Side-chain recognition between a minibinder and 6-carboxy-5,6,7,8-tetrahydropterin synthase

The target is 6-carboxy-5,6,7,8-tetrahydropterin synthase from Thermoproteota, or possibly one domain of it: MPRYLVVYTTYVVAGHALKNHSGPCRNPHGHNYVVRVWVERVDHSLDNLNMVIDYYMLKRSVDSVLSELDHANLNEVLGVDNPTSELLASWLAKRVAEKLGGEYRVARVEVCETPDFCAIYEP

The starting design is a minibinder of 66 residues: GLSEYEVLPRFPSFEERERLGMEHYPDFEFKHPDLTLIDALQDKDGNIYLFVFDKNGKARYLLKRN

Modelled complex:
Amino acid sequence: MPRYLVVYTTYVVAGHALKNHSGPCRNPHGHNYVVRVWVERVDHSLDNLNMVIDYYMLKRSVDSVLSELDHANLNEVLGVDNPTSELLASWLAKRVAEKLGGEYRVARVEVCETPDFCAIYEP
Amino acid sequence: GLSEYEVLPRFPSFEERERLGMEHYPDFEFKHPDLTLIDALQDKDGNIYLFVFDKNGKARYLLKRN
Repeated sequence: MPRYLVVYTTYVVAGHALKNHSGPCRNPHGHNYVVRVWVERVDHSLDNLNMVIDYYMLKRSVDSVLSELDHANLNEVLGVDNPTSELLASWLAKRVAEKLGGEYRVARVEVCETPDFCAIYEP
Repeated sequence: GLSEYEVLPRFPSFEERERLGMEHYPDFEFKHPDLTLIDALQDKDGNIYLFVFDKNGKARYLLKRN
């Protein structure tokens, strides 16, 4: 069955560190994460303007979620000791879905820590 | 030292970065025994904005005015 999807690609800088149960943070470092978010309509249709979603609404929704991560400590924001790109992708999918509302579905999130390595979450 | 830096309560937002013409400054040299540089940006007036982690992993934000 054919599907109509829209993708928004952007980036965010964030940091993380390995945590020791009894010691200071180790190996703090940051990444310029490339983030891609695919969205479809839940009824698999186009709207009355033949779009999946207004592009600027999608941009604002994703950017609003990313503002929670931007130049922040991912350990703290995600609440985990090892915030991997996989966990970031799923966290983003959930938060963006909450912003978009029930008319839309987040079909896929891709998070690339470097150009060579990307994690994908499909709800 | 940090005598040439102001402490910022937060890092500039996406909108502020666009308005101020901020760009990534990957070659900025920052050396401190207790802080690790994660990212550095420079605005169109030459001011430098730093995102660092302290030894406890807490994010800190510093400004060096041009």

The site includes target strand residues V13 to H16, P28 and H29, helical L66 and S67, and the loop from D70 to N73. The binder meets it with three strands, a helix and a loop. Each trial makes one substitution in the working design, the best binder so far. All structures and outcomes are computed, and none is measured by experiment.

Trial 1 is F11R, and the predicted call is far worse. In a binder loop, F11 rests against target H71. With arginine there, no reliable arrangement of the complex emerges, so its contacts are unknown. A flexible, charged chain is probably a poor replacement for a flat ring against histidine.

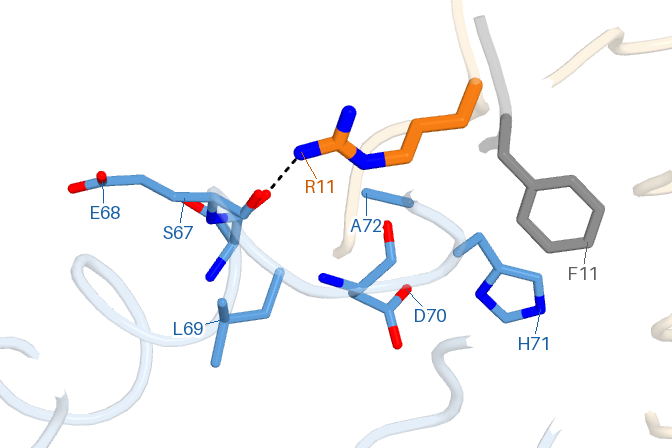
F11R is shown near target S67 to A72, with the old side chain gray, the new one orange and target residues blue. Only one of the repeated predictions is pictured each time, with dashes for its possible hydrogen bonds; some don't hold up in repeat predictions, and the text doesn't count them.

Trial 2 introduces R17K, and the result is essentially no shift in predicted binding. On the binder's helix, R17 forms a salt bridge with target D70. Lysine keeps the bridge and adds a hydrogen bond to target H71, without evident benefit. Either positive side chain appears to serve, and R17 stays.

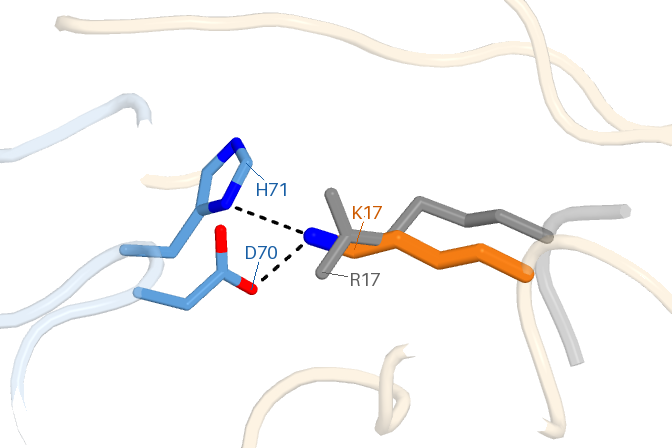
R17K is shown beside target D70 and H71.

In trial 3, Y61F yields a binder expected to grip the target far less firmly than the working design does. Y61, on the binder's third strand, lies against target H71 and hydrogen-bonds to its backbone. The variant cannot be placed on the target with confidence. Since phenylalanine lacks only the hydroxyl, that hydrogen bond is likely an important anchor.

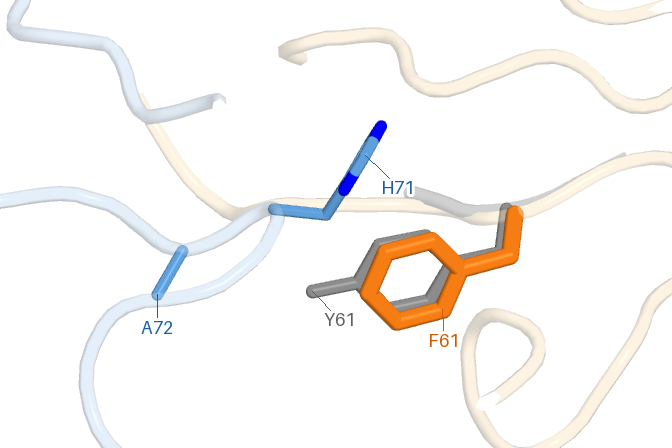
Y61F is shown with target H71 and A72.

In trial 4, modelled binding by the F11L variant trails far behind that of the working design. Leucine still contacts target H71, as phenylalanine does. Hydrophobic contact alone therefore seems insufficient, and the breadth or aromatic character of the ring may be what matters.

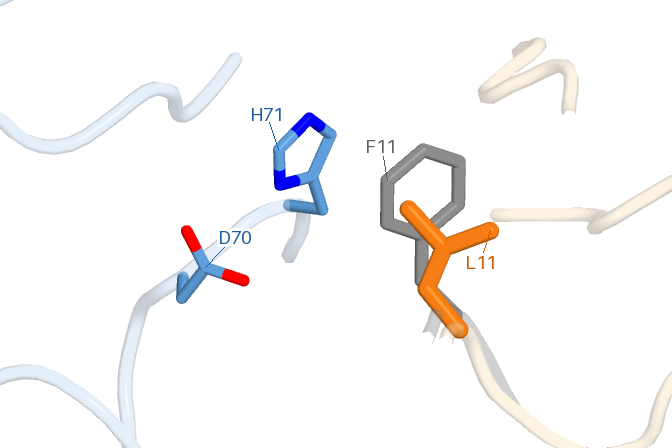
F11L is shown next to target D70 and H71.

For D39M, trial 5, the computed verdict is far worse. D39, on the binder's first strand, sits against target V13 and hydrogen-bonds to target H71. Methionine leaves the binding geometry uncertain. It might suit a neighboring valine, but it gives up a carboxylate that presumably helps locate the histidine.

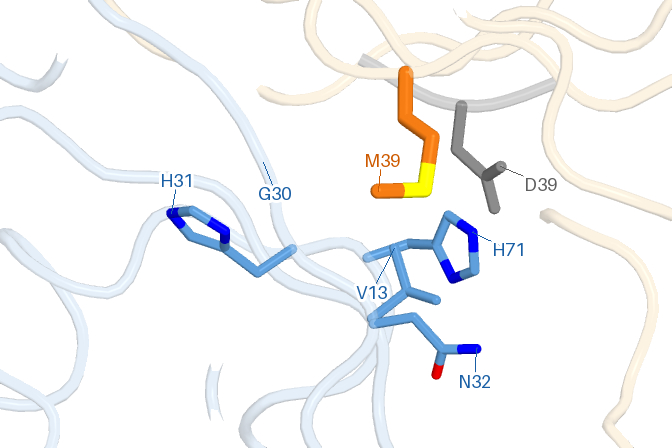
D39M is shown among target V13, G30, H31, N32 and H71.

Introducing K55M in trial 6 brings no real change in predicted binding. K55, in a binder loop, only grazes target C25, and methionine finds no lasting partner. Binder F53 gains contact with target A17, to no apparent effect, and the substitution is not kept.

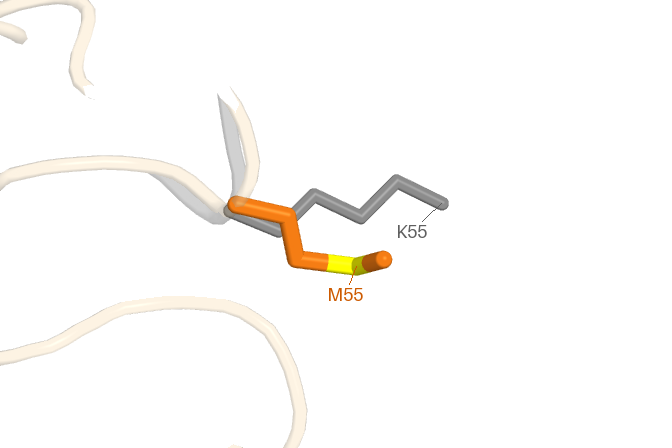
K55M is shown with no target residue near enough to draw.

In trial 7, R17L gives a binder predicted to hold the target less firmly. The salt bridge to target D70 disappears, and leucine makes only glancing contact with that residue. Together with the tolerance of lysine, this suggests that positive charge is the useful property at binder position 17.

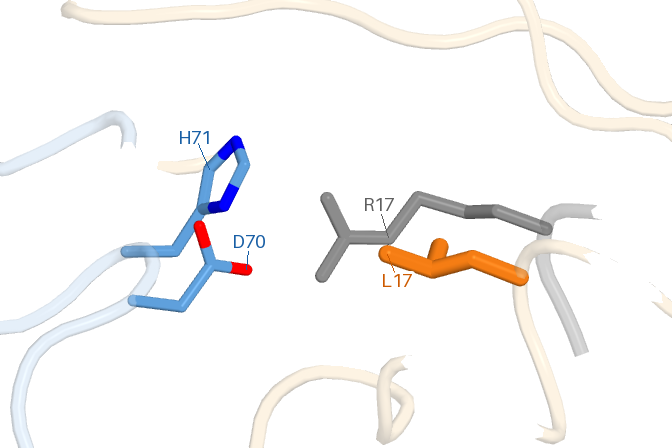
R17L is shown alongside target D70 and H71.

Computed binding by the K55I variant, trial 8, resembles that of the working design. Where lysine brushes target C25, isoleucine brushes both P24 and C25, and binder F53 again picks up target A17. These peripheral contacts seem to contribute little, and K55 remains.

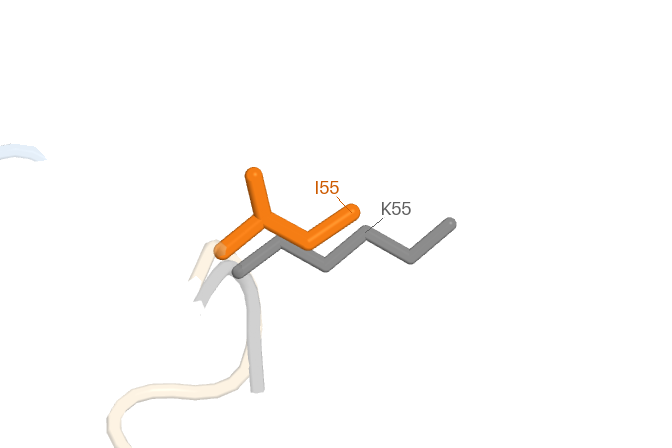
K55I is shown without target residues, as none lies close enough.

Trial 9 is G57M, and the predicted call is no appreciable difference. G57, on the binder's third strand, makes a backbone hydrogen bond to target N73. Methionine preserves it and lays a side chain over target H16, A17 and P28. There is evidently room here, but the cost of ordering a flexible chain may offset the added contact. Glycine is retained.

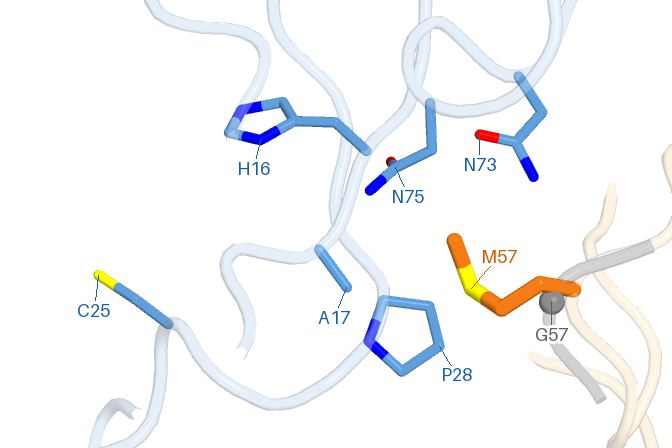
G57M is shown amid target H16, A17, C25, P28, N73 and N75.

With K55V introduced in trial 10, expected binding stays about level. The faint contact of lysine with target C25 gives way to a hydrogen bond between the two backbones, yet this brings no advantage and valine is not adopted. Lysine, methionine, isoleucine and valine all fare alike, suggesting that this binder side chain matters little.

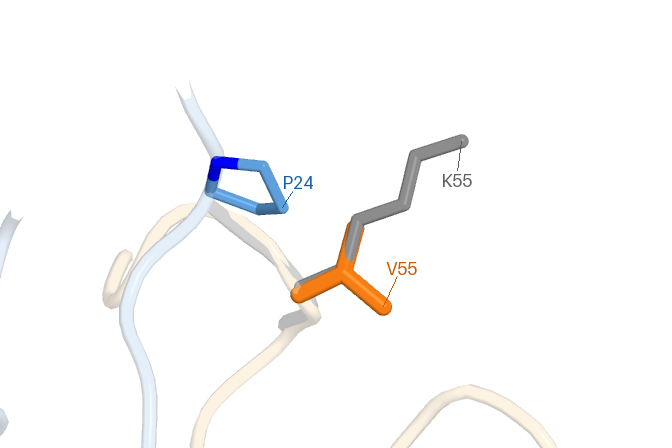
K55V is shown near target P24.

In trial 11, G57F yields a binder predicted to grip the target more firmly than the working design does. The backbone hydrogen bond to target N73 persists, while the ring settles against target H16, A17, K19, P28, N73 and N75. Binder F53 gives up its contact with target H16. A broad, rigid ring plausibly covers this patch more fully than methionine, and with less loss of freedom. G57F is carried forward.

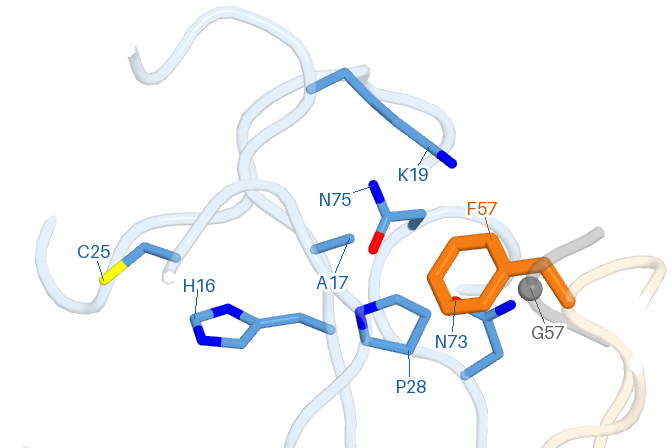
G57F is shown with target H16, A17, K19, C25, P28, N73 and N75.

In trial 12, modelled binding by the L41E variant surpasses that of the working design. On the binder's first strand, L41 scarcely reaches target H71, whereas glutamate hydrogen-bonds to it. Elsewhere, binder H24 gains a hydrogen bond to target N32. The benefit may come from giving the histidine another polar partner, from the indirect change, or from both. The working design now carries L41E/G57F.

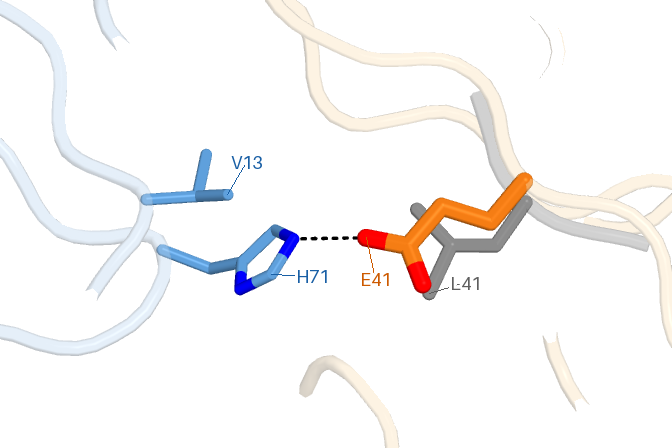
L41E is shown beside target V13 and H71.

For T36W, trial 13, the computed verdict is worse. In the working design, T36 on the binder's first strand only skims target P28, and tryptophan presses against it more fully. Aromatic rings often pair well with proline, so this contact does not explain the loss. T36 is kept.

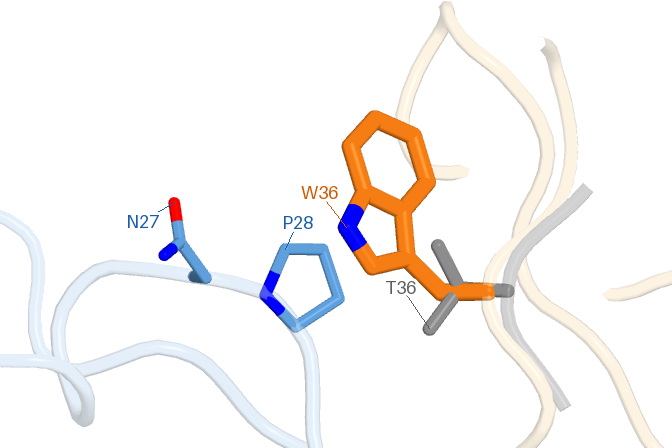
T36W is shown next to target N27 and P28.

Introducing F11T in trial 14 brings a decline in predicted binding. Threonine maintains contact with target H71, and binder R17 now leans on that histidine and hydrogen-bonds to it. These additions apparently cannot make up for exchanging a large ring for a small polar side chain.

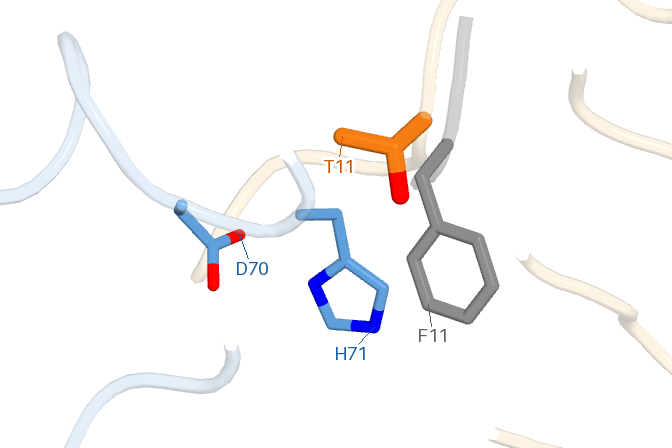
F11T is shown with target D70 and H71.

In trial 15, F14D produces a binder expected to hold the target far less firmly. From the binder's helix, F14 covers target L66, S67 and D70. Aspartate forfeits that packing and places a negative charge near the carboxylate of target D70. Lost burial and repulsion probably both contribute, though this trial cannot separate them.

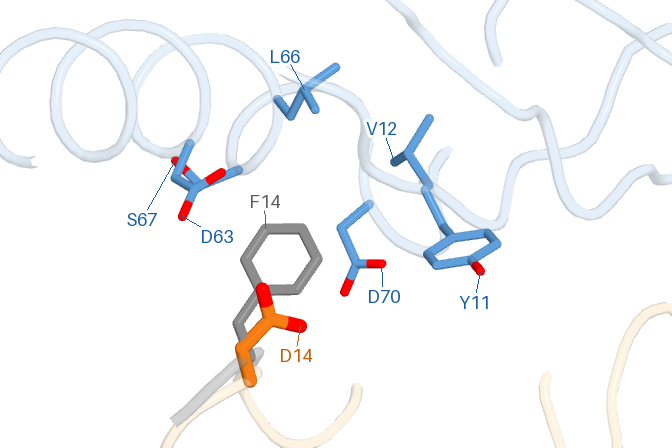
F14D is shown among target Y11, V12, D63, L66, S67 and D70.

In trial 16, computed binding by the F11I variant falls behind that of the working design. Isoleucine touches target H71 just as phenylalanine, leucine and threonine do, so the mere presence of contact does not account for the result. Every replacement tried at binder position 11 is nonaromatic and fares worse, which points to a preference for a ring against the histidine.

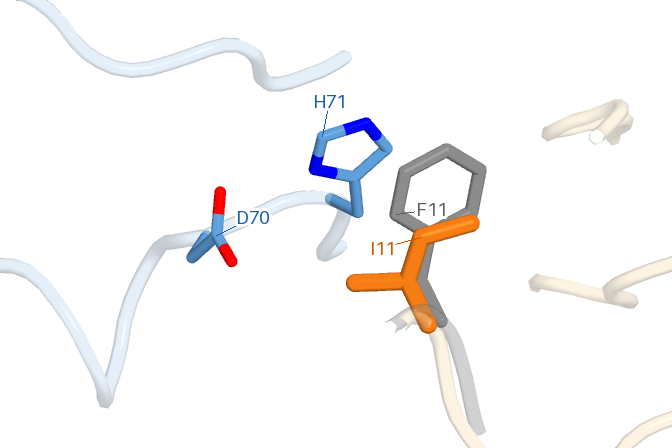
F11I is shown alongside target D70 and H71.

The best design overall is L41E/G57F, which has a confidently modelled interface and is predicted to bind far better than the starting design: GLSEYEVLPRFPSFEERERLGMEHYPDFEFKHPDLTLIDAEQDKDGNIYLFVFDKNFKARYLLKRN

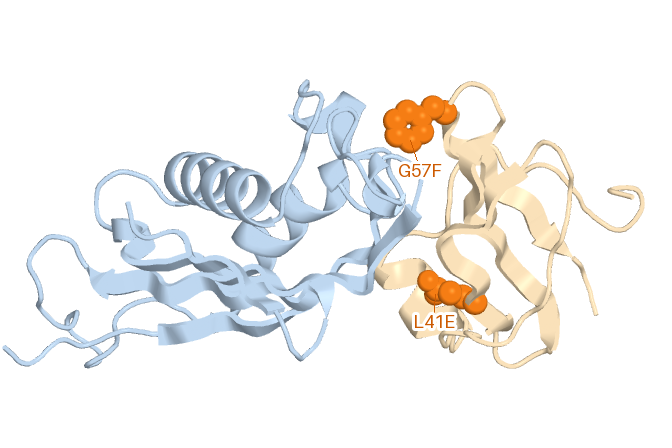
The whole final complex is shown with the target pale blue, the binder pale orange and the side chains introduced by L41E/G57F as orange spheres.

The predictions favor a binder that surrounds target H71 with both rings and hydrogen-bonding groups. Binder F11, F51 and Y61 supply the rings, while D39, E41 and the Y61 hydroxyl supply the polar partners. Beside this center, they favor phenylalanine at binder position 14 against the target helix, and arginine or lysine at 17 opposite target D70. At binder position 57, phenylalanine is preferred to glycine or methionine for the patch around target H16, P28 and N73. Binder I38, F51 and F53 provide packing, H24 bonds to target N32, and binder K58 forms a salt bridge with target E76, but no trial tests these positions.

The predictions argue against nonaromatic residues at binder position 11, an acid at 14, loss of charge at 17, tryptophan at 36, methionine at 39 and removal of the hydroxyl at 61. Hydrophobic substitutions at 55 offer no expected gain. On this surface, added contact appears to help only when the shape and polarity of the side chain suit the patch it meets.